Interviewer: Charged, polar and oily side chains share this site, so a binder has to replace the water it strips from some while fitting against the others. The target is a winged helix-turn-helix domain-containing protein from an unclassified Alteromonas, possibly just one domain of it.

Target: MNKRTLPRQEQSTPHSIASSTLRDRQKIVEQLRKTKTNTIYFREKLGLISPAPRIKELRERGFVIATTPINARSQDGRLHRNVAEYCLISEPTTSSGECSKG

Starting nanobody: QVQLVESGGGSVQAGGSLRLSCVASGDTSNVWIVGWFRQAPGKEREGVAALILVLDRTYYADSVKGRFTVSLDNAKNTVYLQMNSLKPEDTALYYCAADESGRRLGLRPGDYDYWGQGTQVTVSA

Designer: All structures and binding effects here are computed, not measured at the bench. Numbering runs sequentially along each chain, without an antibody scheme.

Interviewer: What do N30→D in the binder's CDR1 and R104→N in CDR3 do?

Designer: The mutant ranks worse than the start. It is more negatively charged, but neither design has a reliable placement on the target, so contacts offer no explanation.

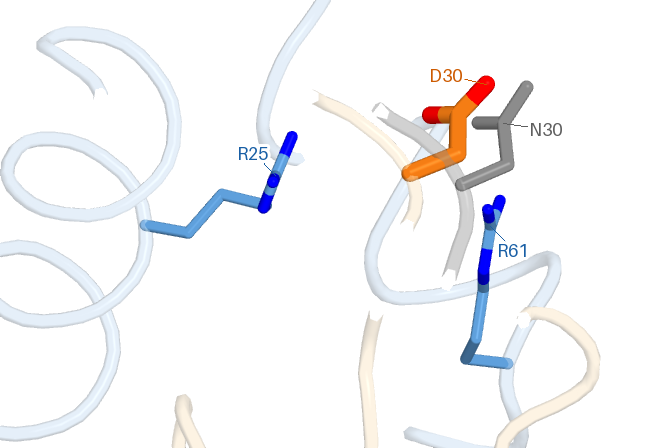
N30→D with target R25 and R61, showing the old side chain in gray, the new in orange and target residues in blue. Throughout, dashed lines are the polar contacts of just the one model drawn; only those that persist from model to model count as bonds in the text.

Interviewer: And L107→N in CDR3?

Designer: The ranking hardly moves. Trading an oily side chain for an amide leaves the placement uncertain.

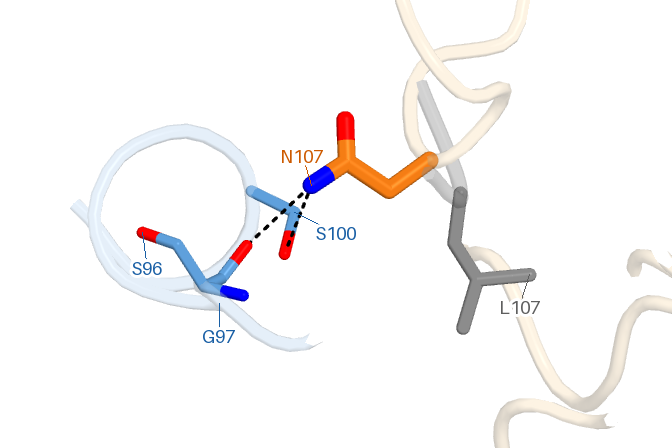
L107→N with target S96, G97 and S100, the old binder overlaid on the new pose.

Interviewer: What about S29→R in CDR1 with R108→K in CDR3?

Designer: They rank about level with the start, which remains the best design so far. The extra positive charge brings no defined interface.

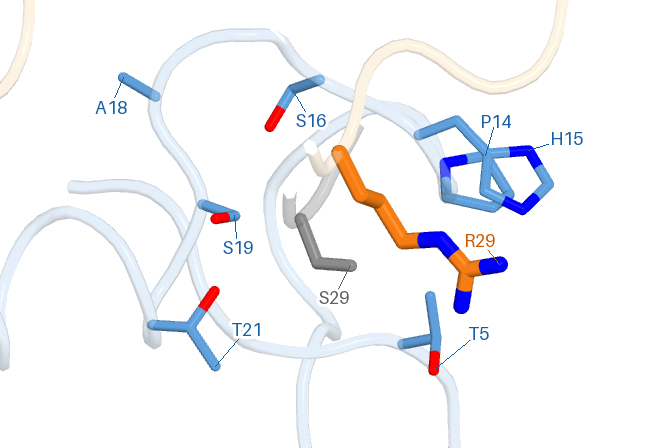
S29→R with target residues including S16, S19 and T21.

Interviewer: Suppose it is S29→D, with G106→H in CDR3?

Designer: The calculation favors this pair, and both changes carry forward. A defined pose appears, with binder D29 hydrogen-bonding to target S19 and, through its backbone, to R25. Binder H106 makes no lasting contact. Aspartate is a good acceptor for a serine hydroxyl, though neither change is tested alone.

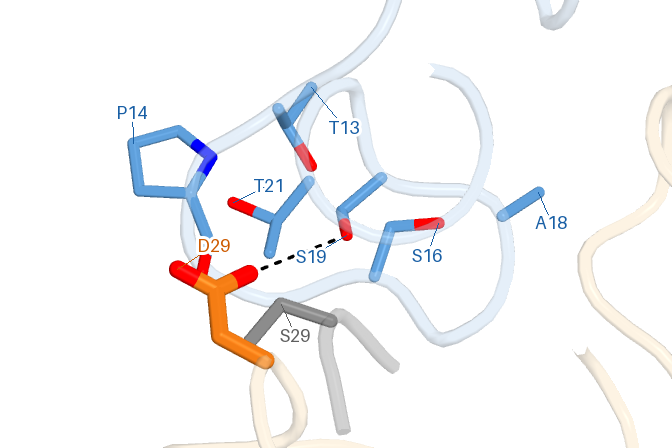
S29→D with target residues including A18, S19 and T21.

Interviewer: How does L55→R in CDR2 fare?

Designer: It ranks far worse than the best design so far. Leucine rests against target F63, whereas the arginine mutant cannot be placed reliably. A long cation may be unwelcome near target R33.

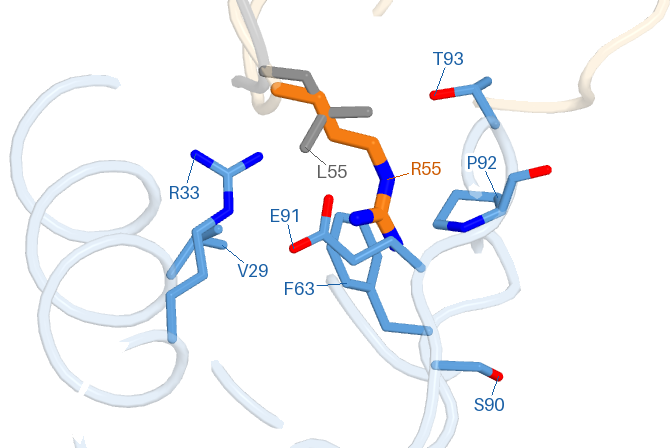
L55→R overlaid on the earlier pose, with target R33, F63 and E91.

Interviewer: And L55→N?

Designer: That ranks better and is kept. Asparagine still lies against target F63, adding a hydrogen bond to E91 and a backbone one to R33, so a compact amide seems to suit these charged neighbors. The pose shifts: binder V54, Y59 and N74 gain contacts with target L58, T94 and Q26 respectively, while binder T28 lets go of target H15 and S16.

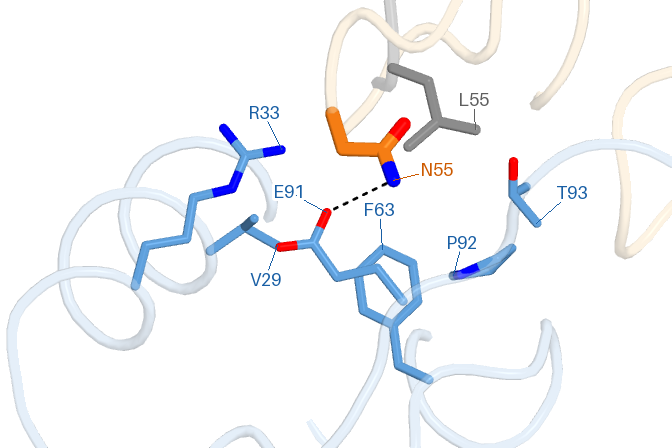
L55→N with target R33, F63 and E91.

Interviewer: What happens with L53→F, also in CDR2?

Designer: It is strongly disfavored. Leucine nestles against target I17 and L22, its backbone hydrogen-bonded to Q26. With phenylalanine no dependable pose remains, perhaps because the ring has the wrong shape for this patch.

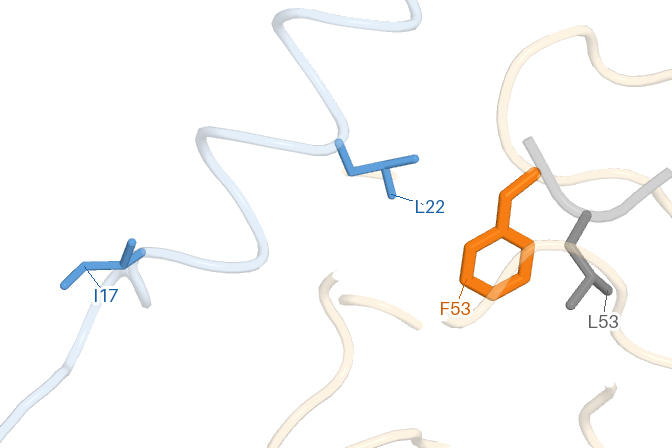
L53→F with target I17 and L22.

Interviewer: How about Y59→W in CDR2 with R103→Y in CDR3?

Designer: This mutant ranks worse. Either ring at binder 59 touches target T94. Y103 keeps the contact with target R61 and adds G62 and P92, but binder V54 loses target L58. The added contacts bring no net benefit, and which change is responsible is unclear.

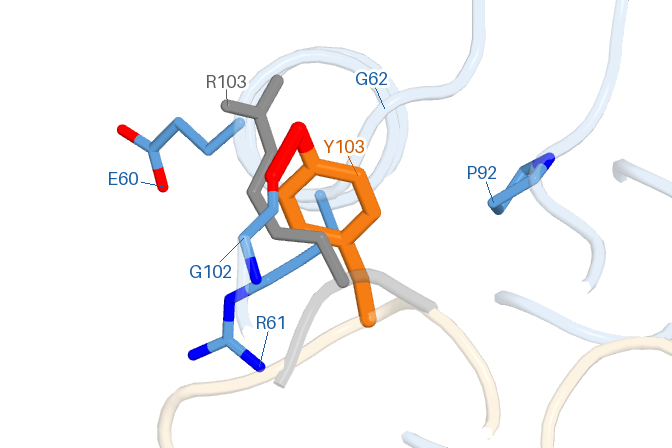
R103→Y with target R61, G62 and P92, the old binder overlaid on the new pose.

Interviewer: What of N30→R, V34→Y, L53→T and R103→Y, across all three loops?

Designer: Together they rank far worse, and the placement becomes uncertain. Beforehand, binder V34 and L53 both touch target I17, N30 grazes target R25 and R61, and R103 leans on that same R61. Disturbed packing around I17 is plausible, but the four effects cannot be separated.

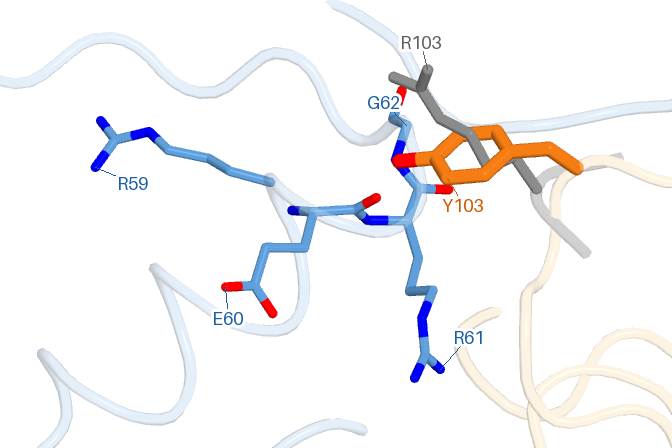
R103→Y overlaid on the earlier pose, with target R59, E60, R61 and G62.

Interviewer: And N30→L, L53→I, R103→S and R108→Y?

Designer: The calculation strongly disfavors them. No clear pose replaces the one where binder L53 meets target I17 and L22, R103 meets target R61, and R108 meets target E98. Isoleucine branches closer to the backbone than leucine and may fit differently, though any of the changes could matter.

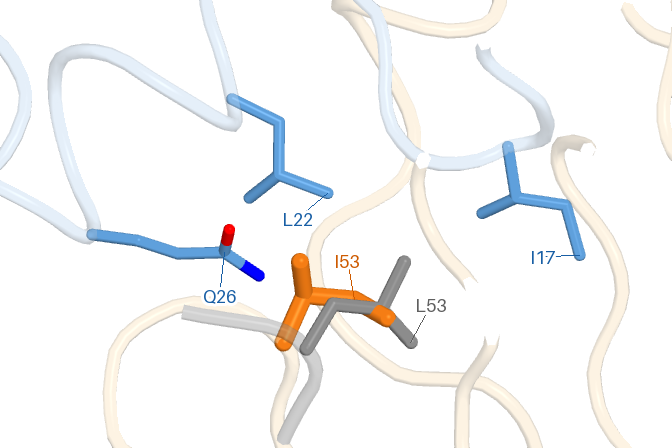
L53→I overlaid on the earlier pose, with target I17, L22 and Q26.

Interviewer: What if L53→F comes with L107→I?

Designer: That also ranks far worse, with no settled placement. Binder L107 has no steady contact to lose, and L53→F alone already produces such a drop, so disruption at target I17 and L22 is the likelier cause.

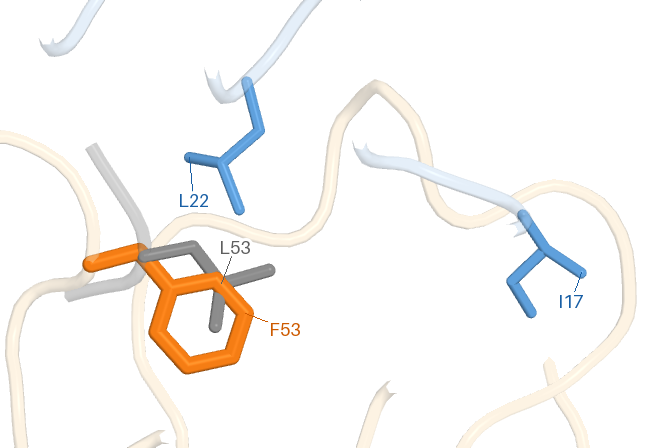
L53→F in the double mutant, with target I17 and L22.

Interviewer: What does I52→L do in CDR2?

Designer: It is favored and joins the best design so far. Its own contact with target P92 becomes lighter, so local packing does not explain the gain. Elsewhere, binder T28 regains target S16, while binder V54 and L105 lose target L58 and T94. Moving the branch may let the loops settle differently.

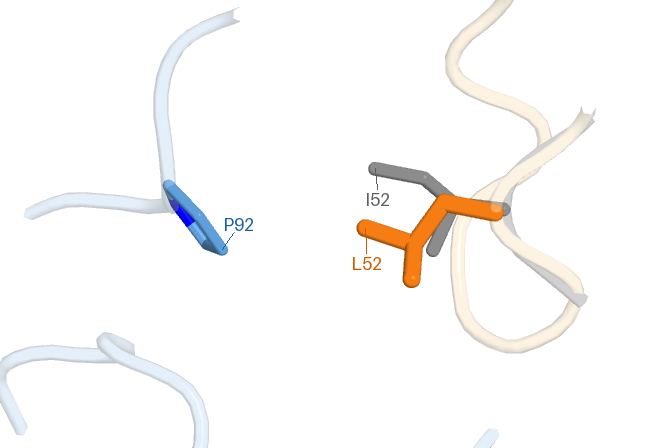
I52→L with target P92.

Interviewer: How about D56→G and R57→S in CDR2, with S101→D and L105→M in CDR3?

Designer: The mutant ranks better, and all four carry forward. Where binder R57 touches target T94, serine contacts and hydrogen-bonds to T93. Binder S101 only brushes target R61, whereas D101 makes a backbone hydrogen bond to it, as binder E100 loses its own. Binder position 56 has no steady contact either way, and M105 gives up a backbone bond with target S95.

Binder L52 and V54 now pack against target P92 and L58, although binder R103 comes near the like charge of target R61. No single change can take the credit.

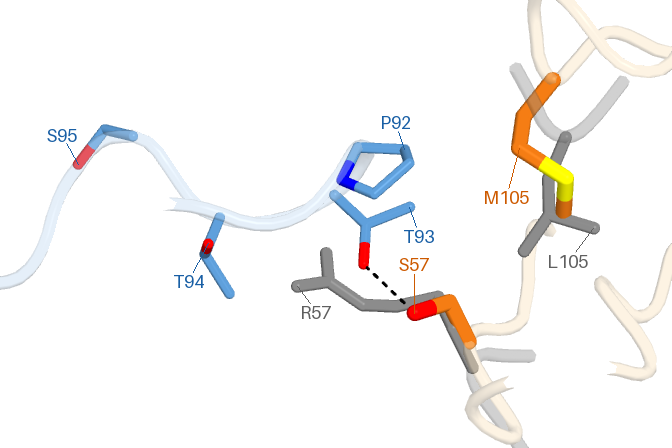
R57→S and L105→M with target P92, T93, T94 and S95.

Interviewer: What about D29→P in CDR1, with D101→N, G102→Y and R103→K in CDR3?

Designer: They are heavily disfavored, leaving no trustworthy pose. Proline lacks the carboxylate that bonds to target S19. The other changes alter a stretch that hydrogen-bonds to target R61 and the backbone of E60, so either loop could be responsible.

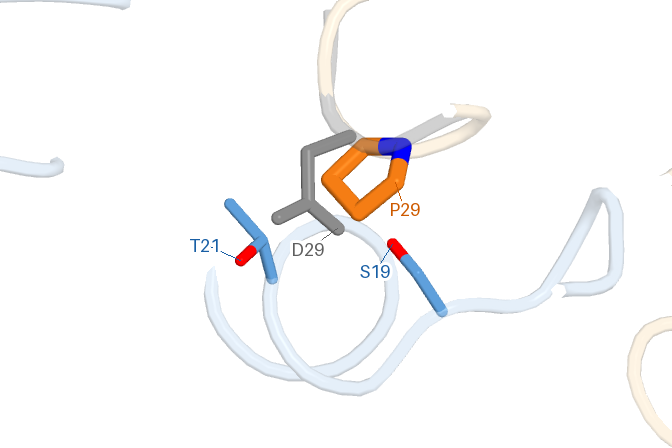
D29→P overlaid on the earlier pose, with target S19 and T21.

Interviewer: And R103→P alone?

Designer: It ranks far worse, and the interface becomes undefined. Proline removes the like charge beside target R61, but it cannot donate arginine's hydrogen bond to the target's E60 backbone. Its ring may also distort CDR3.

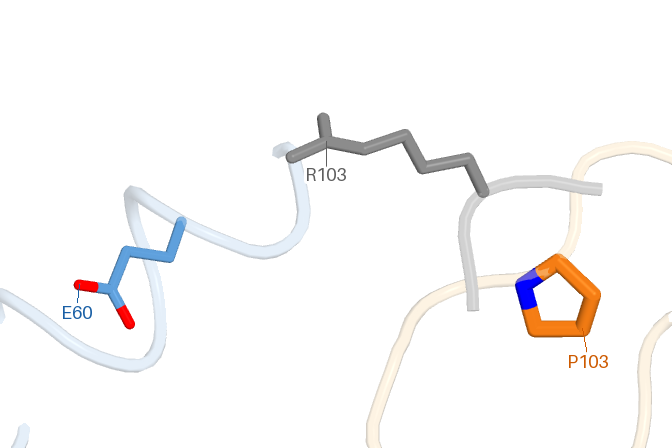
R103→P with target E60.

Interviewer: How does L53→F fare on the present background?

Designer: It is again strongly disfavored. Phenylalanine keeps leucine's contacts with target L22 and Q26, but the pose shifts, and binder A24 and T28 lose target I17 and S16. The ring seems to fit only at its neighbors' expense.

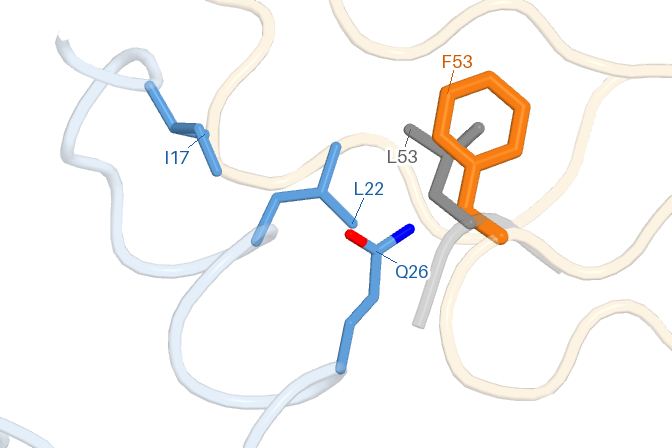
L53→F with target I17, L22 and Q26.

Interviewer: What of G26→R and T28→D in CDR1, with D101→P and G102→S in CDR3?

Designer: This mutant ranks far worse and has no clear placement. Beforehand, binder G26 and T28 hydrogen-bond to the target backbone at H15 and S16, while binder D101 bonds to target R61 and G102 skims it. Losing two glycines and adding proline may restrict the loop shapes those bonds need.

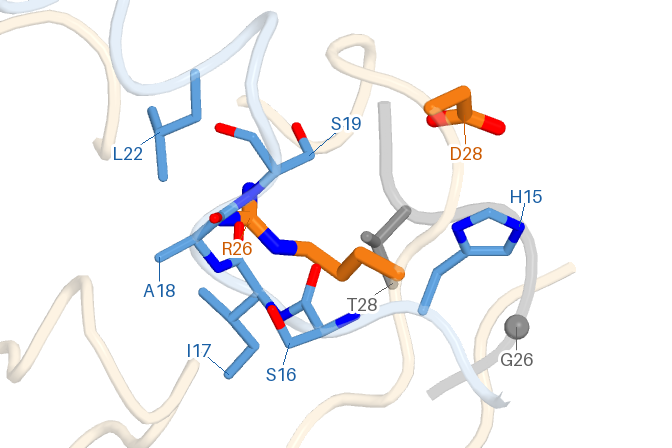
T28→D and G26→R overlaid on the earlier pose, with target residues including H15, S16 and I17.

Interviewer: And V54→A in CDR2?

Designer: The calculation disfavors it sharply. Valine sits against target R25, L58 and F63, and with alanine the pose is no longer reliable. A lone methyl group probably leaves that space underfilled.

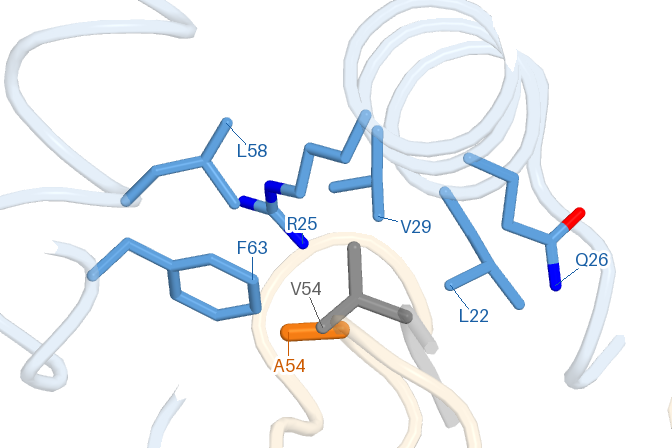
V54→A overlaid on the earlier pose, with target residues including R25, L58 and F63.

Interviewer: Which design is best overall?

Designer: The one carrying S29→D, I52→L, L55→N, D56→G, R57→S, S101→D, L105→M and G106→H. It ranks far better than the start, with a confidently predicted interface.

Its sequence: QVQLVESGGGSVQAGGSLRLSCVASGDTDNVWIVGWFRQAPGKEREGVAALLLVNGSTYYADSVKGRFTVSLDNAKNTVYLQMNSLKPEDTALYYCAADEDGRRMHLRPGDYDYWGQGTQVTVSA

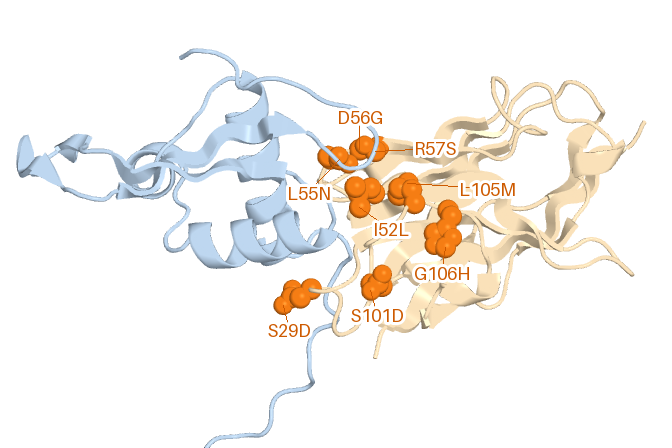
The whole final complex, with the target pale blue, the binder pale orange and side chains that differ from the start as orange spheres.

Interviewer: So what does this target want from a binder?

Designer: The predictions favor closely fitted aliphatic side chains in CDR2: leucine at 53 against target L22, valine at 54 against target R25, L58 and F63, and leucine at 52 beside target P92. Binder W32, never varied, covers target R25, E57, L58 and R61.

Around these they favor compact hydrogen-bonding residues, most clearly asparagine at 55 facing target E91. Binder D29, S57 and D101 reach target S19, T93 and R61, though each arrives with other changes. Binder G26, T28 and R103 hold the target's backbone, and framework N74 and N77 bond to target Q26 and S16.

In the binder, the predictions argue against phenylalanine at 53, alanine at 54, arginine at 55 and proline at 103.